# Mutations in a minibinder against a molybdenum-pterin binding protein

The target is a molybdenum-pterin binding protein from Oleidesulfovibrio.

Target sequence: METSARNTFSGTVTAVTSSAVQSEVVITTASGNQIVTTITNNSRDRLGIAVGKKATALVKAPFVMLEKAAEPSPTSARNAFAGTVTGTIADEVVTEVNGTLQDGTPVCAVITTASAKKLGVEKGAKFIFFFKAPSPILVMD

Starting binder sequence: DDFRILQLRVRRDRRPSVVARARRKSDGYNYVLVVTRRGDEDTALLMRVKKDGDQDVVFVAAARKGGRWTASYYVDDKLKRNADKLSDRVVRYL

This is the structural model for those sequences.
Amino acid sequence: METSARNTFSGTVTAVTSSAVQSEVVITTASGNQIVTTITNNSRDRLGIAVGKKATALVKAPFVMLEKAAEPSPTSARNAFAGTVTGTIADEVVTEVNGTLQDGTPVCAVITTASAKKLGVEKGAKFIFFFKAPSPILVMD
Amino acid sequence: DDFRILQLRVRRDRRPSVVARARRKSDGYNYVLVVTRRGDEDTALLMRVKKDGDQDVVFVAAARKGGRWTASYYVDDKLKRNADKLSDRVVRYL
């Protein structure tokens, strides 16, 4: 599947927890990473989401945030992964940050160039890549 | 023991879970086991990792806290016995 989303996390649905209007879905990748996403119950039903189904979480690069830390700070974001910057592509306004998570999974963030400079984003630098549970879009096989 | 644990990761938020990456001696494949706790019930889901990185579910089980695993799906008896043992080892981290 080709999309404009720069981040793709494929795996198996390993948990579904539902409230009256929303469902929290956990996808576990082959490397053991867990992606937590929140969808409406209508989307859960329309997509046939159930434990054991294969699913892919798509995350657009601008939804991925960076924190300069060894471990995630307490935030409301449910998805946080340690990684290393492998390269950047920048203009005066925005910087595309390409990285690799600890398991080798590629990750891409798009942040302001001012933030990239302030945080010291450069090849080899270590960051926490994080995003909120509502950010992913789920695609079923 | 047929499974050698390579890595464990624990999540202790509202839905406690443990993810174990393991290597199975008898077939040489990597596996991912997820044990999730909801109230008094634990669930175990074991996936085999194929060469292309795709996953197959090979074992699904549940247990009351402190109880034995009851499998609702498994591909063969040898895998089930060893998956029960692996699940017992992993659930201790919850």
């Amino acid at each position: 599947m080709e999309t404009s989303a720069r981040n793709t996390f494929s795996g198996t649905v390993t948990a579904v927890t539902s409230s009256a209007v929303q469902s929290e879905v956990v996808i576990t990748t082959a490397s053991g990473n867990q992606i937590v996403t929140t969808i409406t119950n209508n989307s859960r039903d329309r997509l046939g989401i159930a434990v054991g189904k294969k699913a892919t979480a798509l995350v657009k690069a601008p939804f991925v945030m960076l924190e300069k830390a060894a471990e995630p700070s307490p935030t409301s974001a449910r998805n946080a992964f340690a990684g290393t910057v492998t390269g950047t592509i920048a203009d005066e306004v925005v910087t595309e940050v390409n990285g690799t998570l600890q398991d080798g999974t590629p990750v891409c963030a798009v942040i302001t160039t001012a933030s990239a400079k302030k945080l010291g984003v450069e090849k080899g630098a270590k960051f926490i890549f994080f995003f909120k549970a509502p950010s992913p879009i789920l695609v079923m096989d | 023991d047929d499974f050698r644990i390579l890595q464990l990761r624990v999540r202790r938020d509202r839905r406690p879970s443990v993810v174990a990456r393991a290597r199975r001696k008898s077939d040489g494949y990597n596996y991912v086991l997820v044990v999730t706790r909801r109230g008094d019930e634990d669930t175990a889901l074991l996936m085999r990792v194929k060469k292309d990185g795709d996953q197959d579910v090979v074992f699904v089980a549940a247990a009351r806290k402190g109880g034995r695993w009851t499998a609702s799906y498994y591909v063969d008896d040898k895998l089930k016995r060893n998956a029960d043992k692996l699940s017992d080892r992993v659930v201790r981290y919850l």

All structures and binding effects described here are predicted by computation, and none has been measured.

## Round 1: R15P + R38Q

Introduced into the starting binder, R15P + R38Q is a predicted improvement for binding. The binder's loop residue Arg15 rests against target Ala15, hydrogen bonds to Thr17 and forms a salt bridge with Glu24, but it also lies near the like-charged target Arg78. Pro15 gives up these interactions and only grazes the surface. On the binder's third strand, Arg38 merely brushes target Val16, whereas Gln38 hydrogen bonds to Thr17.

Reduced charge repulsion, a stiffer loop and the new bond from Gln38 could each contribute, and their effects cannot be separated here. Both mutations are carried forward.

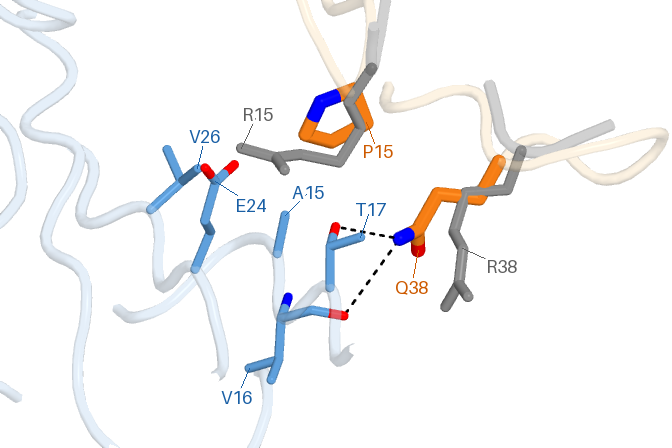
R15P + R38Q beside target Ala15, Val16, Thr17, Glu24 and Val26, with old side chains in gray, new ones in orange and target residues in blue. Only one of the repeated predictions is pictured each time, with dashes for its possible hydrogen bonds; the description keeps to bonds found in a majority of the models.

## Round 2: R11W

In simulations of the complex, the R11W variant is predicted to bind far less favorably than the best design so far. Arg11, on the binder's first strand, hydrogen bonds to the backbone of target Arg78 despite their like charges. With Trp11, the binder has no reliably predicted placement. A rigid indole probably cannot reproduce the reach and bonding geometry of arginine, so Arg11 stays.

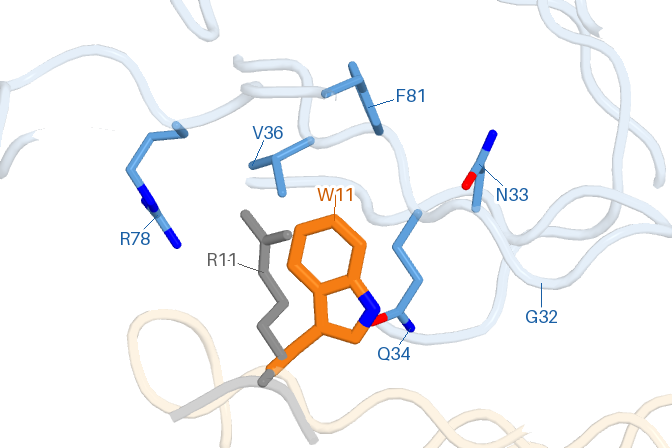
R11W laid onto the earlier design's pose, with target Gly32, Asn33, Gln34, Val36, Arg78 and Phe81.

## Round 3: D54T

Against the target, the D54T form is predicted to perform much worse than the best design so far. Asp54, on the binder's fifth strand, forms a salt bridge with target Lys54. Threonine has no charge to offer that lysine, and the variant yields no dependable model of the complex. This suggests that the ion pair helps hold the binder in place, and Asp54 is retained.

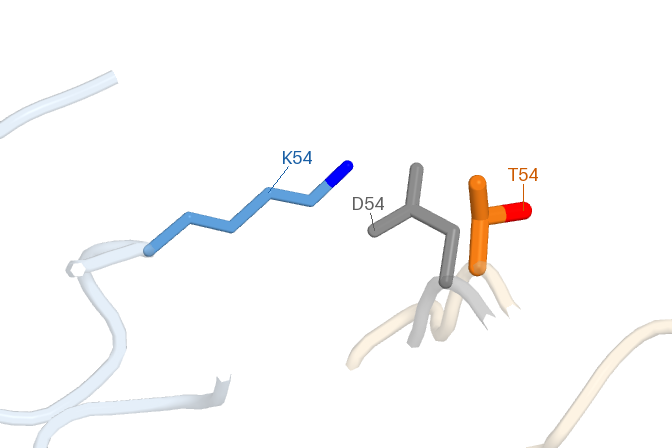
D54T laid onto the earlier design's pose, with target Lys54.

## Round 4: Q38E

Q38E is a computed setback for binding. The binder's Gln38 and its replacement Glu38 both hydrogen bond to target Thr17, so the contacts alone do not explain the difference. Glutamate is similar in shape but charged, and it may cost more to remove from water when its partner is only a neutral hydroxyl. Gln38 is kept.

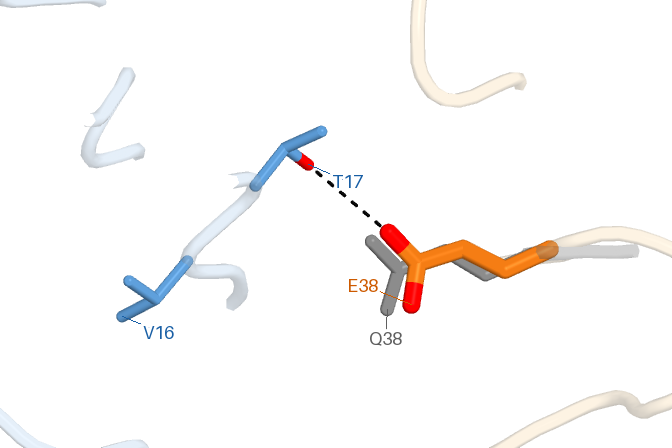
Q38E with target Val16 and Thr17.

## Round 5: L45I

In complex with the target, the L45I variant is predicted to bind about as favorably as the best design so far. Leu45, on the binder's fourth strand, lies against target Val51. Ile45 keeps that contact and adds Thr14, while binder Gln55 loses touch with target Gly11. The site appears to accept either of these equally sized aliphatic side chains. With no clear gain, Leu45 remains.

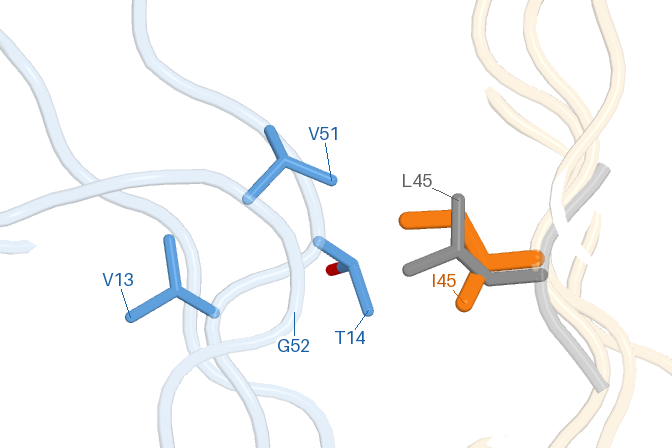
L45I with target Val13, Thr14, Val51 and Gly52.

## Round 6: V57M

The V57M form is expected to perform far worse than the best design so far. Val57, on the binder's fifth strand, makes only glancing contact with target Thr12 and Gly52, yet with Met57 the binder cannot be placed with any certainty. The longer side chain may not fit, or the strand may depend on a β-branched residue. Val57 stays.

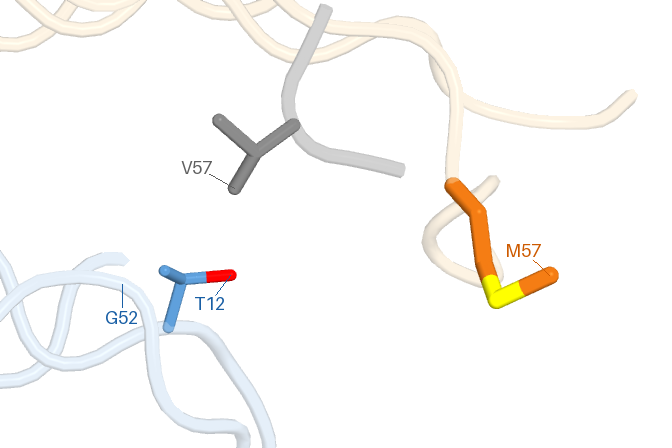
V57M laid onto the earlier design's pose, with target Thr12 and Gly52.

## Round 7: P15S + Q55H

Introduced together, P15S + Q55H is a large predicted setback for binding. The binder's Pro15 only skims target Ala15, Thr17 and Val26. Its Gln55, on the fifth strand, sits against target Gly11 and Ala30 and hydrogen bonds to the Thr12 side chain and the backbone of Thr12, Thr28 and Thr29.

The variant has no trustworthy bound arrangement. Serine may loosen the loop, or the histidine ring may fit poorly against the target's strands, but neither mutation is tested alone. Both are discarded.

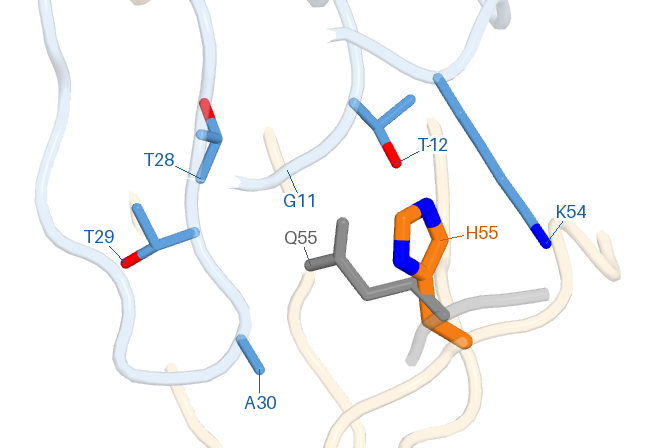
Q55H laid onto the earlier design's pose, with target Gly11, Thr12, Thr28, Thr29, Ala30 and Lys54.

## Round 8: R14Q

In simulations, the R14Q variant is computed to bind roughly as favorably as the best design so far. The binder's loop residue Arg14 forms a salt bridge with target Glu24 and a hydrogen bond from its own backbone to Arg78, whose positive charge is close by. Gln14 hardly reaches either residue, and binder Arg9 loses a hydrogen bond to the backbone of target Gly32. Relief from repulsion may offset the lost attractions. Arg14 is retained.

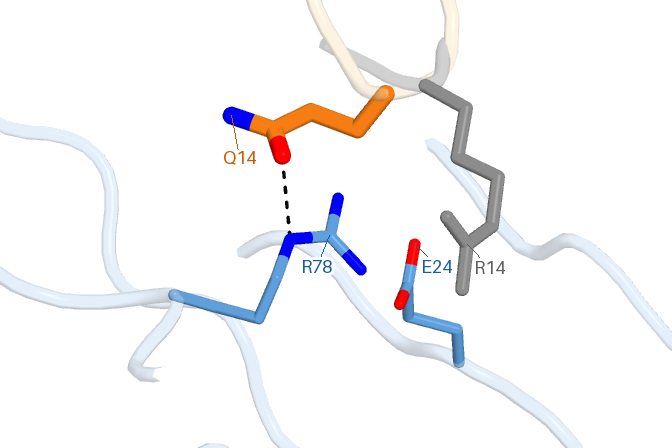
R14Q with target Glu24 and Arg78.

## Round 9: L45F

Against the target, the L45F form is computed to perform much worse than the best design so far. Like Leu45, the binder's Phe45 contacts target Val51, but its neighbors shift. Binder Met47 gains contact with target Thr28, while Gln55 loses its bond to the Thr28 backbone and its contact with Ala30. Since isoleucine is tolerated, the likely problem is the bulk of the ring, which may disturb the fit of the adjacent strand. Leu45 stays.

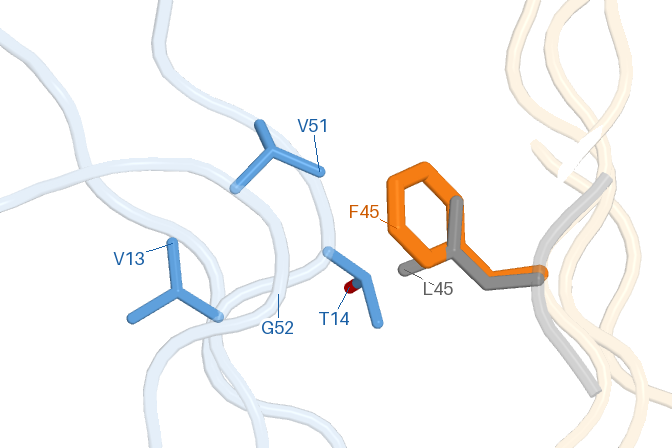
L45F with target Val13, Thr14, Val51 and Gly52.

## Round 10: E41K

Introduced into this binder, E41K is a predicted improvement for binding. Neither Glu41 nor Lys41, on the binder's fourth strand, makes a lasting contact with the target, and the only change noted elsewhere is that binder Gln55 leaves target Gly11. The contacts do not account for the gain, although the charge reversal might act at long range or on the binder's own fold. Lys41 joins the best design so far.

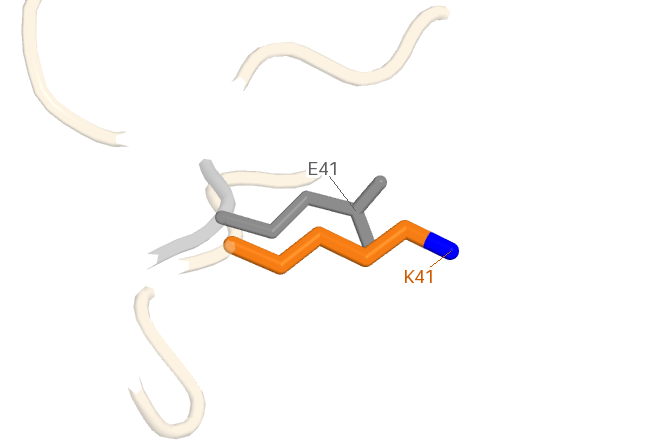
E41K, with no target residue close enough to be drawn.

## Round 11: D54H

In the simulated complex, the D54H variant is expected to bind far less favorably than the best design so far. The salt bridge from binder Asp54 to target Lys54 gives way to a faint contact from His54. Threonine and histidine differ greatly in shape but both lack a negative charge, which points to the carboxylate as the feature that matters. Asp54 is kept.

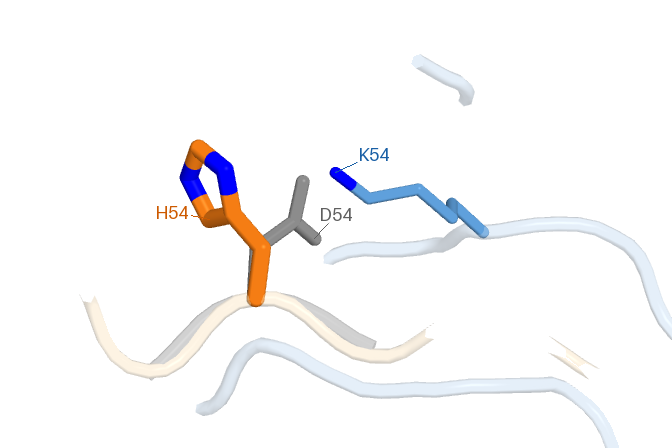
D54H with target Lys54.

## Round 12: V34F + G53I

The V34F + G53I form is predicted to perform far worse than the best design so far. Val34, on the binder's third strand, nestles against target Thr14 and Thr28, while Gly53, on the fifth, lightly touches target Ala30. The variant gives no credible docked structure. Both mutations add bulk, and replacing glycine also restricts the backbone, so either could be responsible. Neither is carried forward.

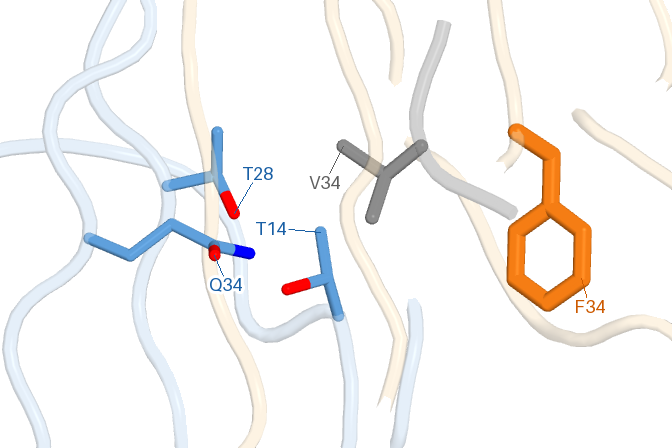
V34F laid onto the earlier design's pose, with target Thr14, Thr28 and Gln34.

## Round 13: Q55T

Q55T is a computed improvement for binding. At this stage the binder's Gln55 hydrogen bonds to the side chain and backbone of target Thr12. Thr55 gives up those bonds but keeps the contact with Ala30 and a hydrogen bond from its own backbone to target Lys54. Meanwhile, binder Leu45 moves from target Val51 to Thr12, and Met47 gains contact with Thr28.

The shorter, β-branched threonine suits a strand and may let the neighboring hydrophobic side chains settle more closely, outweighing the lost bonds. Thr55 is carried forward.

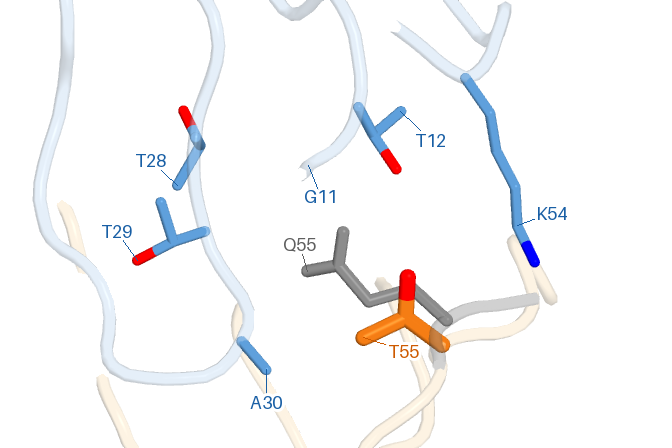
Q55T with target Gly11, Thr12, Thr28, Thr29, Ala30 and Lys54.

## Round 14: R11L

In simulations, the R11L variant is predicted to bind less favorably than the best design so far. The binder's Leu11 leans on target Gln34 but cannot replace the hydrogen bond from Arg11 to the Arg78 backbone. Binder Arg9 and Ser17 also lose their hydrogen bonds to target Asn33 and Gln34, respectively, and Asp13 loses its salt bridge with Arg78. Together with the tryptophan result, this suggests that Arg11 supports the surrounding polar network. It stays.

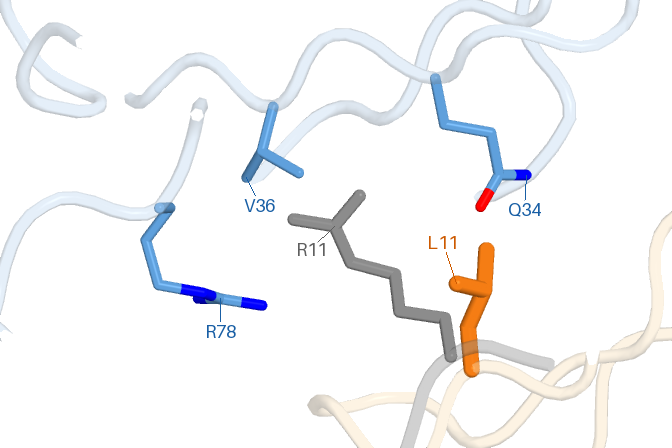
R11L with target Gln34, Val36 and Arg78.

## Round 15: R14K

Against the target, the R14K form is expected to perform much worse than the best design so far. By now, the binder's Arg14 holds the target only through its backbone hydrogen bond to Arg78. Lys14 makes no persistent contact, and binder Ser17 loses its bond to target Gln34.

Keeping the positive charge is evidently not enough. Glutamine also gave up the backbone bond in an earlier design with little effect, so the contacts do not explain the size of this loss. Arg14 remains.

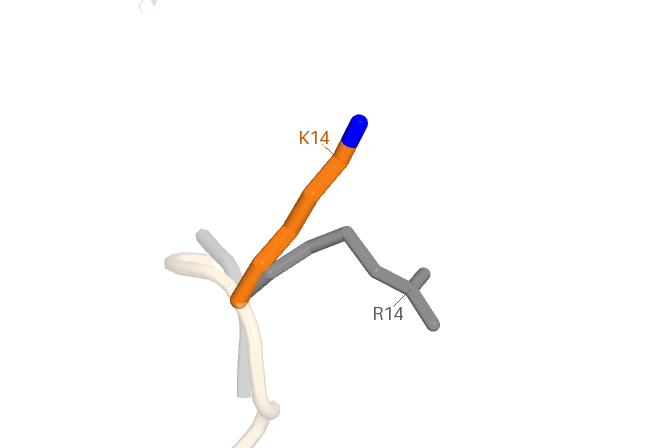
R14K with the old binder laid onto the new pose and no target residue close enough to be drawn.

## Round 16: V34I + V49R

Introduced into this binder, V34I + V49R is a large predicted setback for binding. Binder Val34 contacts target Thr14 and Thr28, and Val49, on the fourth strand, contacts Ala30. The variant docks differently, with Ile34 against Ala30 and Arg49 making no stable contact. Added bulk at position 34 or a long, charged side chain facing an alanine could displace the binder, but the two cannot be told apart. Both valines are kept.

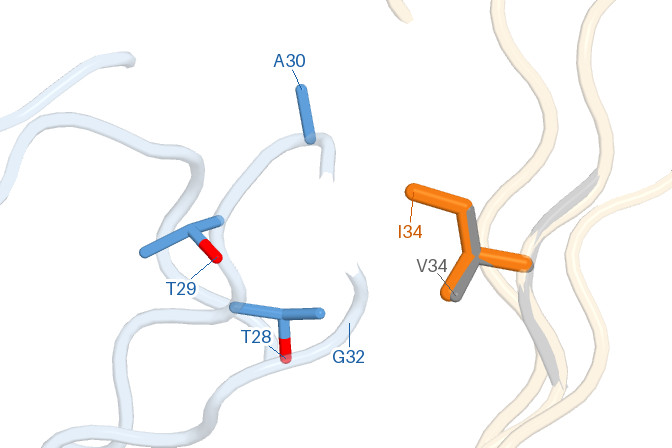
V34I with the old binder laid onto the new pose, beside target Thr28, Thr29, Ala30 and Gly32.

## Round 17: V19S

In the modelled complex, the V19S variant is predicted to bind less favorably than the best design so far. Val19, on the binder's second strand, covers target Gly32 and Gln34, whereas Ser19 hydrogen bonds to the Gly32 backbone. Binder Thr55 gains a bond to target Thr12, but Leu45 and Met47 lose their respective contacts with Thr12 and Thr28. The new polar bonds apparently do not repay the lost packing, and Val19 stays.

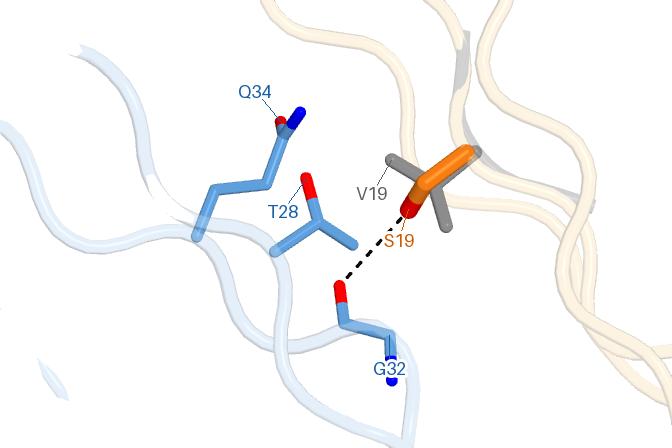
V19S with target Thr28, Gly32 and Gln34.

## Round 18: L45S

The L45S form is predicted to perform worse than the best design so far. Binder Leu45 rests on target Thr12, while the small, polar Ser45 only brushes Thr14 and Val51. Binder Thr36 and Val57 gain contacts with target Ala15 and Thr12, respectively, but Arg11 loses its bond to the Arg78 backbone and Arg21 leaves Ser31. Serine appears too small for a site where phenylalanine appears too large. Leu45 is retained.

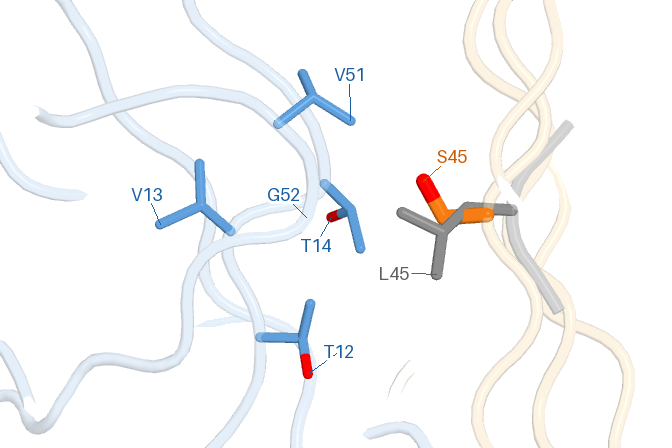
L45S with target Thr12, Val13, Thr14, Val51 and Gly52.

## The resulting design

The best design overall comes from round 13 and carries R15P + R38Q + E41K + Q55T. It is predicted to bind far more favorably than the starting binder, with a confidently modelled interface.

Final binder sequence: DDFRILQLRVRRDRPPSVVARARRKSDGYNYVLVVTRQGDKDTALLMRVKKDGDTDVVFVAAARKGGRWTASYYVDDKLKRNADKLSDRVVRYL

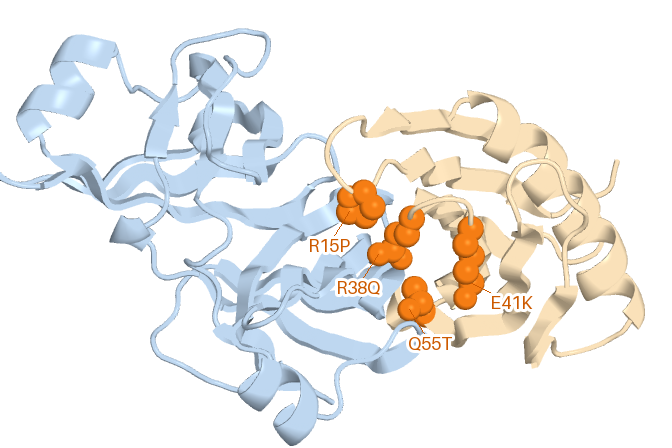
The whole final complex, with the target in pale blue, the binder in pale orange and side chains that differ from the start as orange spheres.

## What the predictions favor against this target

The predictions favor modestly sized side chains across the target's threonine-rich strands. Binder Val19 covers target Gly32 and Gln34, Val34 meets Thr14 and Thr28, Leu45 and Met47 share Thr12, and Val49 and Thr55 meet Ala30. Position 45 suits a medium aliphatic residue, position 19 prefers valine to serine, and position 55 prefers threonine to glutamine.

Polar contacts surround this packing. The models favor aspartate at binder position 54 opposite target Lys54, and neutral glutamine at 38 beside Val16 and Thr17. They also favor arginine at 11, bonded to the Arg78 backbone within a network that includes binder Arg9, Asp13, Arg14 and Ser17. Lys41 helps for reasons the contacts do not reveal, and the separate contribution of Pro15 is unknown.

The predictions argue against phenylalanine or serine at 45, methionine at 57, hydrophobic replacements for Arg11, lysine at 14, glutamate at 38 and loss of the negative charge at 54. Enlarging Val34 is also suspect, although it is tested only alongside other mutations. Across these strands, they favor preserving a close fit over adding bulk or trading packing for hydrogen bonds.